# An antibody Fv against the basic helical face of aq_532

This site on aq_532, an uncharacterized protein from Aquifex aeolicus, is a helical surface rich in lysine and arginine. Their side chains carry a positive charge at the end of a flexible hydrocarbon stem, so a binder that covers them must pay for displacing water from the tips while finding a fit for the stems. Every structure and binding effect described here is computed rather than measured.

Target sequence: SDYLLRAESLFSQLKDANAKEETPYLYGKVKGYYEAIKLYAVEYKEDRIKTLFTLMSKNTKKAVRGAYTEREPLTELITFEPRVYFEEYCDGIMDECFYEKHYEKEKFIELVDYFSLKRRVEFLRNHEGKYCAPFDFGMAEALFNAVSLELMQEKPDEKVLIALREKLEPILVMAEEKLRYAMKKELPCYRNRLSEHIGYWKP

Starting Fv: VH: QVTLKESGPTLVKPTQTLTLTCTFSGFSLSTFGVGVAWIRQPPGKALEWLADIHWDDDSDYYPALKNRLTITKDTSKNQVVLTMTNMDPVDTATYYCARIETYYDAQGPFDYWGQGTLVTVSS VL: EIVLTQSPDFQSVTPKEKVTITCRASQSIGNYIHWYQQKPDQYPKLLIKYASQSTSGVPSRFSGSGSGTDFTLTINSLEAEDAATYYCQQSYYLPETFGQGTKVEIK

Folding the sequences together gives this model.
Amino acid sequence: SDYLLRAESLFSQLKDANAKEETPYLYGKVKGYYEAIKLYAVEYKEDRIKTLFTLMSKNTKKAVRGAYTEREPLTELITFEPRVYFEEYCDGIMDECFYEKHYEKEKFIELVDYFSLKRRVEFLRNHEGKYCAPFDFGMAEALFNAVSLELMQEKPDEKVLIALREKLEPILVMAEEKLRYAMKKELPCYRNRLSEHIGYWKP
Amino acid sequence: QVTLKESGPTLVKPTQTLTLTCTFSGFSLSTFGVGVAWIRQPPGKALEWLADIHWDDDSDYYPALKNRLTITKDTSKNQVVLTMTNMDPVDTATYYCARIETYYDAQGPFDYWGQGTLVTVSS
Amino acid sequence: EIVLTQSPDFQSVTPKEKVTITCRASQSIGNYIHWYQQKPDQYPKLLIKYASQSTSGVPSRFSGSGSGTDFTLTINSLEAEDAATYYCQQSYYLPETFGQGTKVEIK
């Protein structure tokens, strides 16, 4: 489709700017959005492709600009915040009522283990993932954003959610392993950033 | 229906600061993917992109003019403001604001334009 | 900065004849080229986006082609109202740039 051709043009732009070396977090994020777009292209879901391409294009522009200025900002994190409700049922024998906590779209949240994914991505984001595992963190963040956007749809697509999760998990694990190693060994990517803050705290 | 309109002074003295306001209707800068740009055209010459700003507050500037330009937005008023410092007679041009296409956020074409306002920089 | 060079700078064309305007980029810009029409004392109007995509309300006689560095705008049967200056514009690299323009007149 036309969006895939445009996406290839964006990668040429990133190559010309040496973004893989200069802005690896944003490069990873663009790559993650591209992988999500390819999944949606198989299903011909143009509106979702447009949203993801908008994010891809914006992050590409920031990566090219960042390579020029030697700056690489954190970009969007999109989270799905499901409504919570309680279902009551009563045991006539015990004459007591019980309340069960439920979430909207609970089936889909459980399908991808969304709350676990959210905590893991937020941990990387808050603990120097951009510096210690930039490519893997950027890519994981984009794929997580795609999961969030799908969960926000009125009728989330189970096949797409499964495919996104399958792409996301190994990349997220790699980012987490790199960050843990950097924290354990106090590598410059982690240690130097701590020294730039007044005082520090650890989980 | 999408419309944009430029407003501000038409005569500015050298070294003064120019402030131009783009007021638009039929769309909002709070809408995902939307952006607004400023483009100028010296009399009888080609168009020159100056700056843009998007729904997410991200902005970019023509590099040679970056130290002279500031673009801001007021989403509640449907306005985008361009400020250009240290005006010089070479900056005499018609200034346009334009919408960046709503299906693309950063690298799309300019699909709707204002009528333009001529700004003359003269002593 | 990407330089867009249009050719020719000027054309005087008999009504109903075909008009061809070329735009050459100083380096590859994929299909991120857009074409605008500007009539005297008017603001530019978007005609073609992403090299070949027509826009709403633009007559079918306008078409675009090309990719990479060489792009073409074609008016396959010139009408009197098509007398204008035409610009190509790239949005691939910052800063975004325009061609120098091609003025088309009715002979």

Numbering is sequential along each chain and follows no antibody scheme. Each mutant is made from and compared with the baseline, the best design so far.

## CDR-H2 and the light-chain flank

The mutant containing heavy-chain H54W and light-chain Y32L is predicted to bind far more loosely. In the baseline, heavy-chain H54 rests against target K58, and light-chain Y32 against target L10. The mutant yields no reliable pose, and this pair alone cannot show which substitution is responsible.

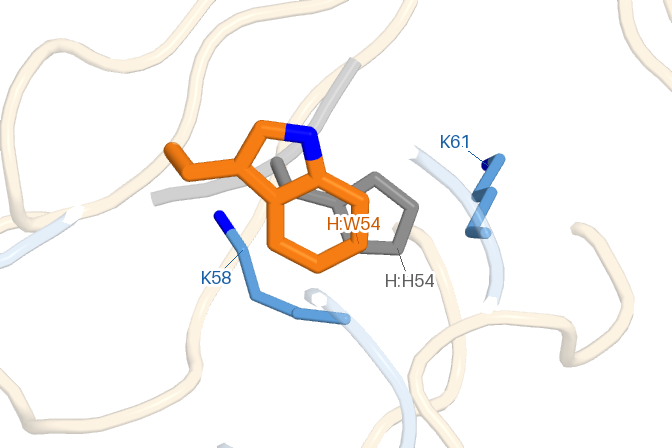
Heavy-chain H54W near target K58 and K61, with the old side chain gray, the new one orange and target residues blue. The close-ups each come from a single predicted structure, whose polar contacts are dashed; a bond that most other predictions lack is treated as absent in the text.

If we introduce heavy-chain H54W alone, we again see far looser predicted binding. This substitution is enough to cause a large loss. There is no dependable structure to inspect, but the indole may be too bulky for the space histidine occupies beside target K58. The starting Fv remains the baseline.

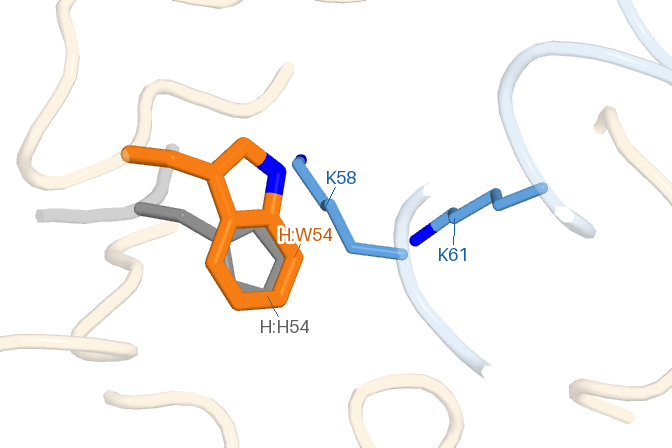
Heavy-chain H54W beside target K58 and K61.

Note on heavy-chain H54Y with S59E: predicted binding goes up, and both enter the baseline. Tyrosine keeps the packing against target K58 and adds a hydrogen bond to target K61. Glutamate keeps serine's backbone hydrogen bond to target R65, although heavy-chain D60 stops packing against that arginine. The new hydrogen bond and the added negative charge could each help, and their shares are not separated.

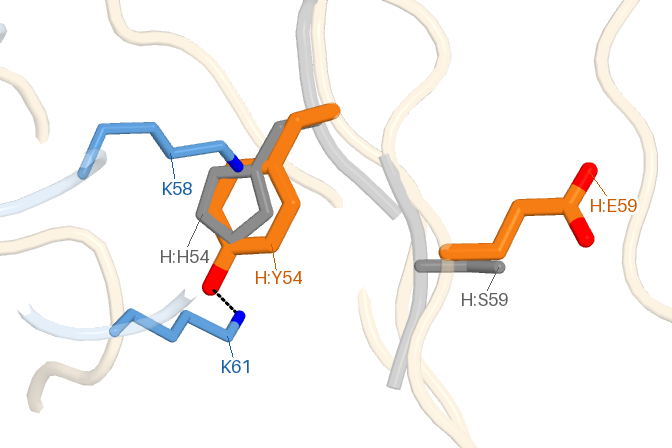
Heavy-chain H54Y and S59E, with target K58 and K61.

## The CDR-H3 loop and the contacts around it

The mutant containing heavy-chain T102V is expected to bind far more loosely. Threonine has no steady target contact here, and the valine mutant cannot be placed with confidence, so contacts do not explain the loss. The two are similar in shape, which suggests that the hydroxyl makes a branched residue tolerable here.

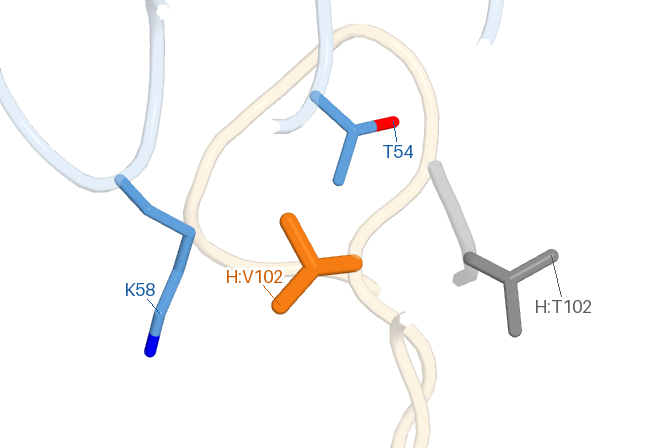
Heavy-chain T102V, with target T54 and K58.

If we introduce heavy-chain W55N, modelled binding becomes far looser. The baseline tryptophan lies against target K58, whereas the mutant has no convincing pose. A small amide probably cannot replace the broad surface that an indole offers a lysine stem.

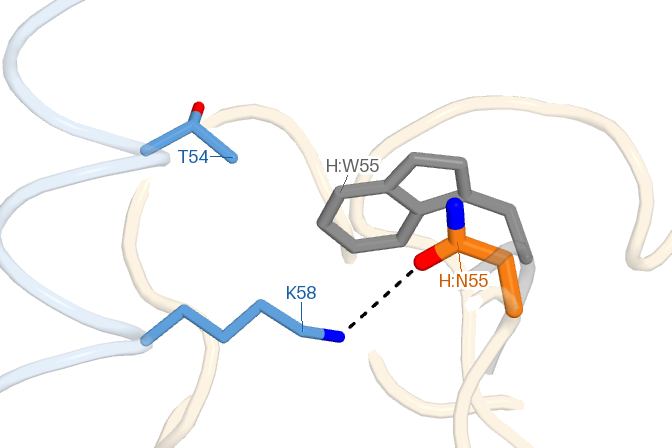
Heavy-chain W55N near target T54 and K58.

Note on heavy-chain D58E: computed binding goes down sharply. Aspartate packs against target K58 and K62 and forms salt bridges with target K58 and R65. The mutant's contacts cannot be read reliably, but its charge is unchanged, so the extra methylene may push the carboxylate out of position.

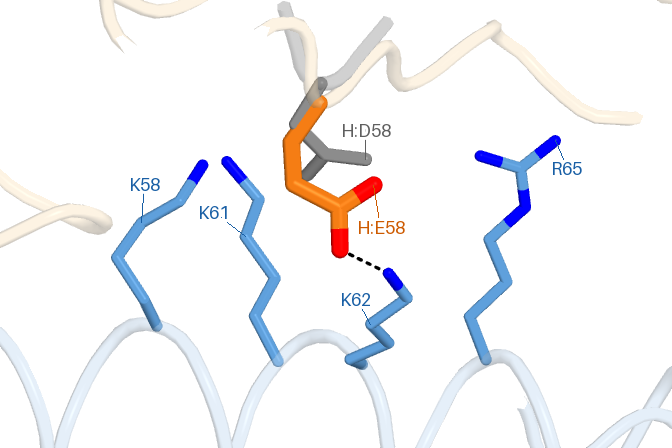
Heavy-chain D58E among target K58, K61, K62 and R65.

The mutant containing heavy-chain T102Q is predicted to bind more loosely. Neither residue holds a steady contact with the target. Elsewhere, heavy-chain D60 regains its packing against target R65, and the backbones of heavy-chain Y104 and Q107 gain hydrogen bonds to target T54 and S57, respectively. These gains leave the decline unexplained.

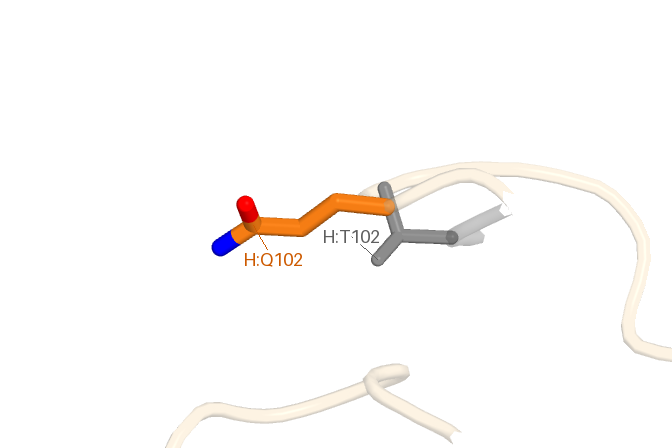
Heavy-chain T102Q, with no target residue near enough to draw.

If we introduce heavy-chain E59S with light-chain Y93G, we can expect far looser binding. In the baseline, the glutamate's backbone hydrogen-bonds to target R65 and the tyrosine to target D16. No trustworthy pose emerges for the mutant. Serine makes the same backbone bond in the starting Fv, which casts suspicion on the glycine, though the lost charge may also matter.

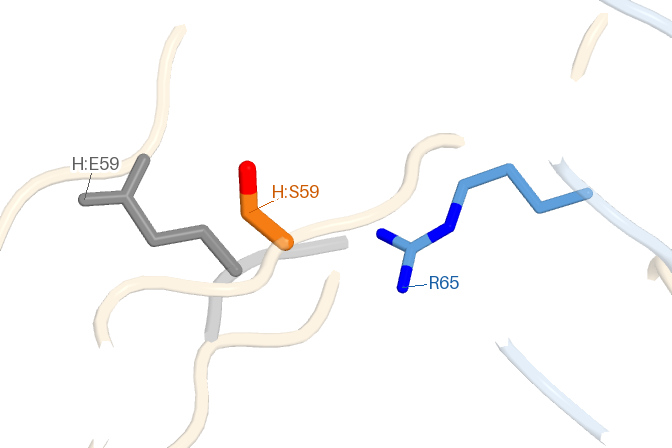
Heavy-chain E59S beside target R65.

Note on heavy-chain T102A: predicted binding goes up greatly, and alanine joins the baseline. It only grazes target T54, where threonine has no steady contact, but nearby heavy-chain Y104 gains hydrogen bonding to T54, including a bond between their backbones. A small residue plausibly lets the loop settle against the helix. The glutamine mutant also gains a bond from that tyrosine's backbone, but not the backbone-to-backbone link.

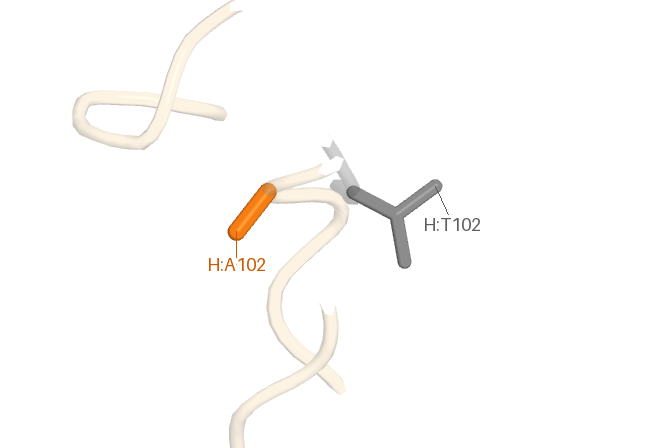
Heavy-chain T102A, with no target residue within drawing range.

## Aromatic and charged contacts across both chains

The mutant containing heavy-chain Y54F binds far more loosely in the prediction. Tyrosine packs against target K58 and hydrogen-bonds to target K61, while phenylalanine gives no reliable pose. Only the hydroxyl is removed, which supports a role for a polar partner beside K61.

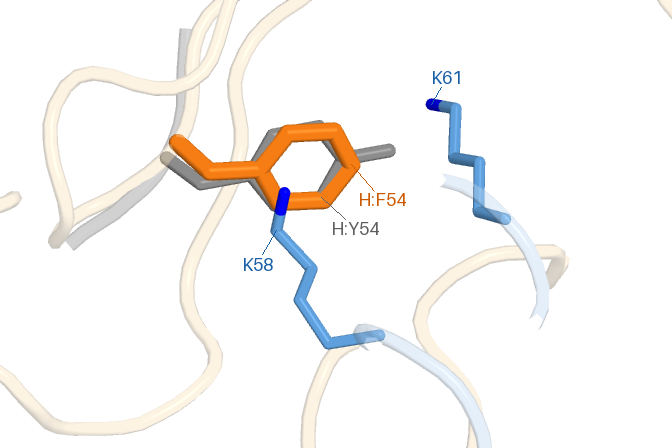
Heavy-chain Y54F near target K58 and K61.

If we introduce light-chain Y32W and Q53Y, the model gives far looser binding. In the baseline, light-chain Y32 sits against target S9, and light-chain Q53 just brushes target D2 and R6. The mutant's placement is uncertain. Larger rings may crowd this helix, but neither substitution is tested alone.

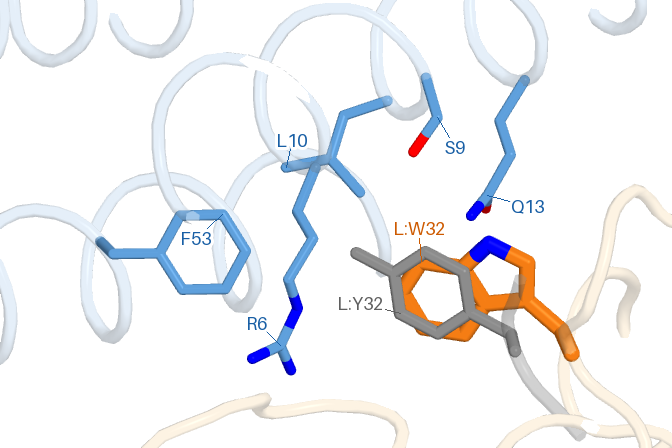
Light-chain Y32W, with target R6, S9, L10, Q13 and F53.

Note on light-chain Q53E with E96W: computed binding goes up, and both are carried forward. Light-chain E53 turns a marginal contact into a salt bridge with target R6. Light-chain W96 trades a salt bridge with target K61 for packing against it, while heavy-chain D58 picks up a salt bridge to that lysine and heavy-chain Q107 packs alongside.

Light-chain Y92 gains a hydrogen bond to target D16 but loses its contacts with target S9, and light-chain Y50 no longer rests on target R6. Pairing the arginine and enclosing the lysine may outweigh these losses, though the gain belongs to the two substitutions together.

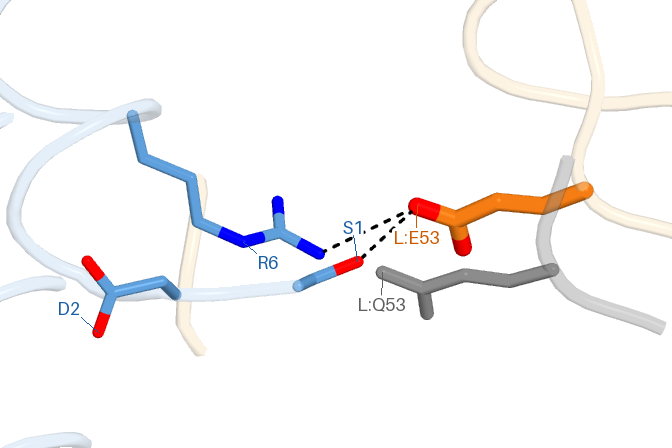
Light-chain Q53E near target S1, D2 and R6.

## Heavy-chain loops along the lysine-rich helix

The mutant containing heavy-chain F32H and A106H is predicted to bind far more loosely. The baseline phenylalanine covers target T51, T54 and L55. The alanine fits against target S57 and K58, with a hydrogen bond from its backbone to S57. The mutant has no dependable pose, but histidine may be too polar for the first site, too large for the second, or both.

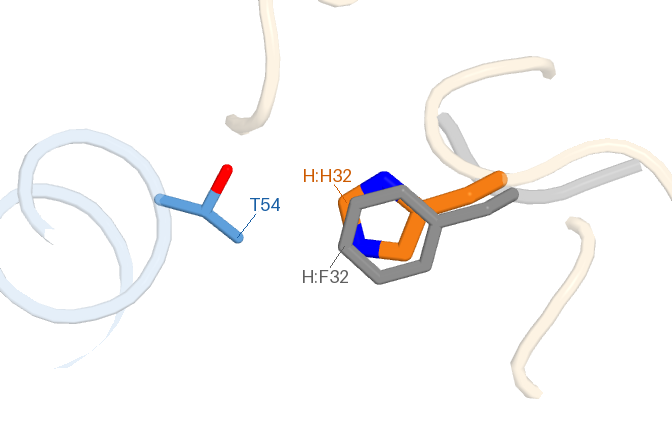
Heavy-chain F32H near target T54, with the old binder laid onto the new pose.

If we introduce heavy-chain Y54Q and E59W, we see looser predicted binding, and the baseline stands. Glutamine hydrogen-bonds to target K58 and K61 but lacks the ring's packing. Where glutamate now only skims target R65, tryptophan makes backbone hydrogen bonds to target R65 and R71 and leans on R71.

Heavy-chain D58 swaps its salt bridge with target K61 for one with R71, heavy-chain D52 pairs with K61 instead, and heavy-chain Y104 loses its hydrogen bonds to target T54. The lost packing and backbone bonding may cost more than the new contacts return.

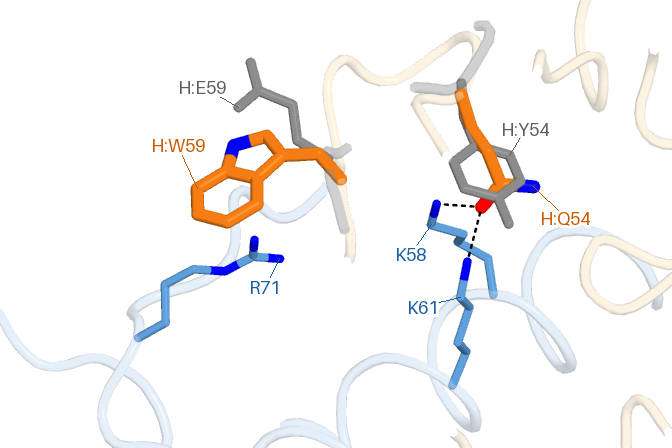
Heavy-chain Y54Q and E59W, with target K58, K61 and R71.

## The interface as a whole

The best design carries heavy-chain H54Y, S59E and T102A with light-chain Q53E and E96W. It is predicted to bind far more tightly than the start, and its interface is modelled with confidence.

Final Fv: VH: QVTLKESGPTLVKPTQTLTLTCTFSGFSLSTFGVGVAWIRQPPGKALEWLADIYWDDDEDYYPALKNRLTITKDTSKNQVVLTMTNMDPVDTATYYCARIEAYYDAQGPFDYWGQGTLVTVSS VL: EIVLTQSPDFQSVTPKEKVTITCRASQSIGNYIHWYQQKPDQYPKLLIKYASESTSGVPSRFSGSGSGTDFTLTINSLEAEDAATYYCQQSYYLPWTFGQGTKVEIK

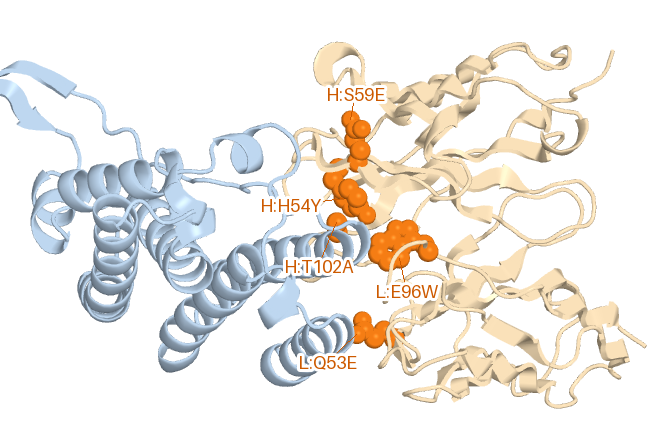
The final complex, with the target pale blue, the binder pale orange and side chains that differ from the start as orange spheres.

The predictions favor carboxylates at the target's charged tips and aromatic rings along the stems. Heavy-chain D56, D58 and D60 engage the cluster of target K58, K61, K62 and R65, and light-chain E53 pairs with target R6. Heavy-chain Y54 and W55 cover target K58, while light-chain W96 covers target K61. Heavy-chain position 54 does best with both a ring and a hydroxyl.

In CDR-H3, the favored design has alanine at heavy-chain 102 and 106, with the loop's backbone bonded to target T54 and S57. Heavy-chain F32 and light-chain Y32, Y92 and Y93 supply the surrounding aromatic contacts, though none is tested singly. In the heavy chain, the predictions argue against tryptophan or phenylalanine at 54, asparagine at 55, a longer acid at 58, and valine or glutamine at 102.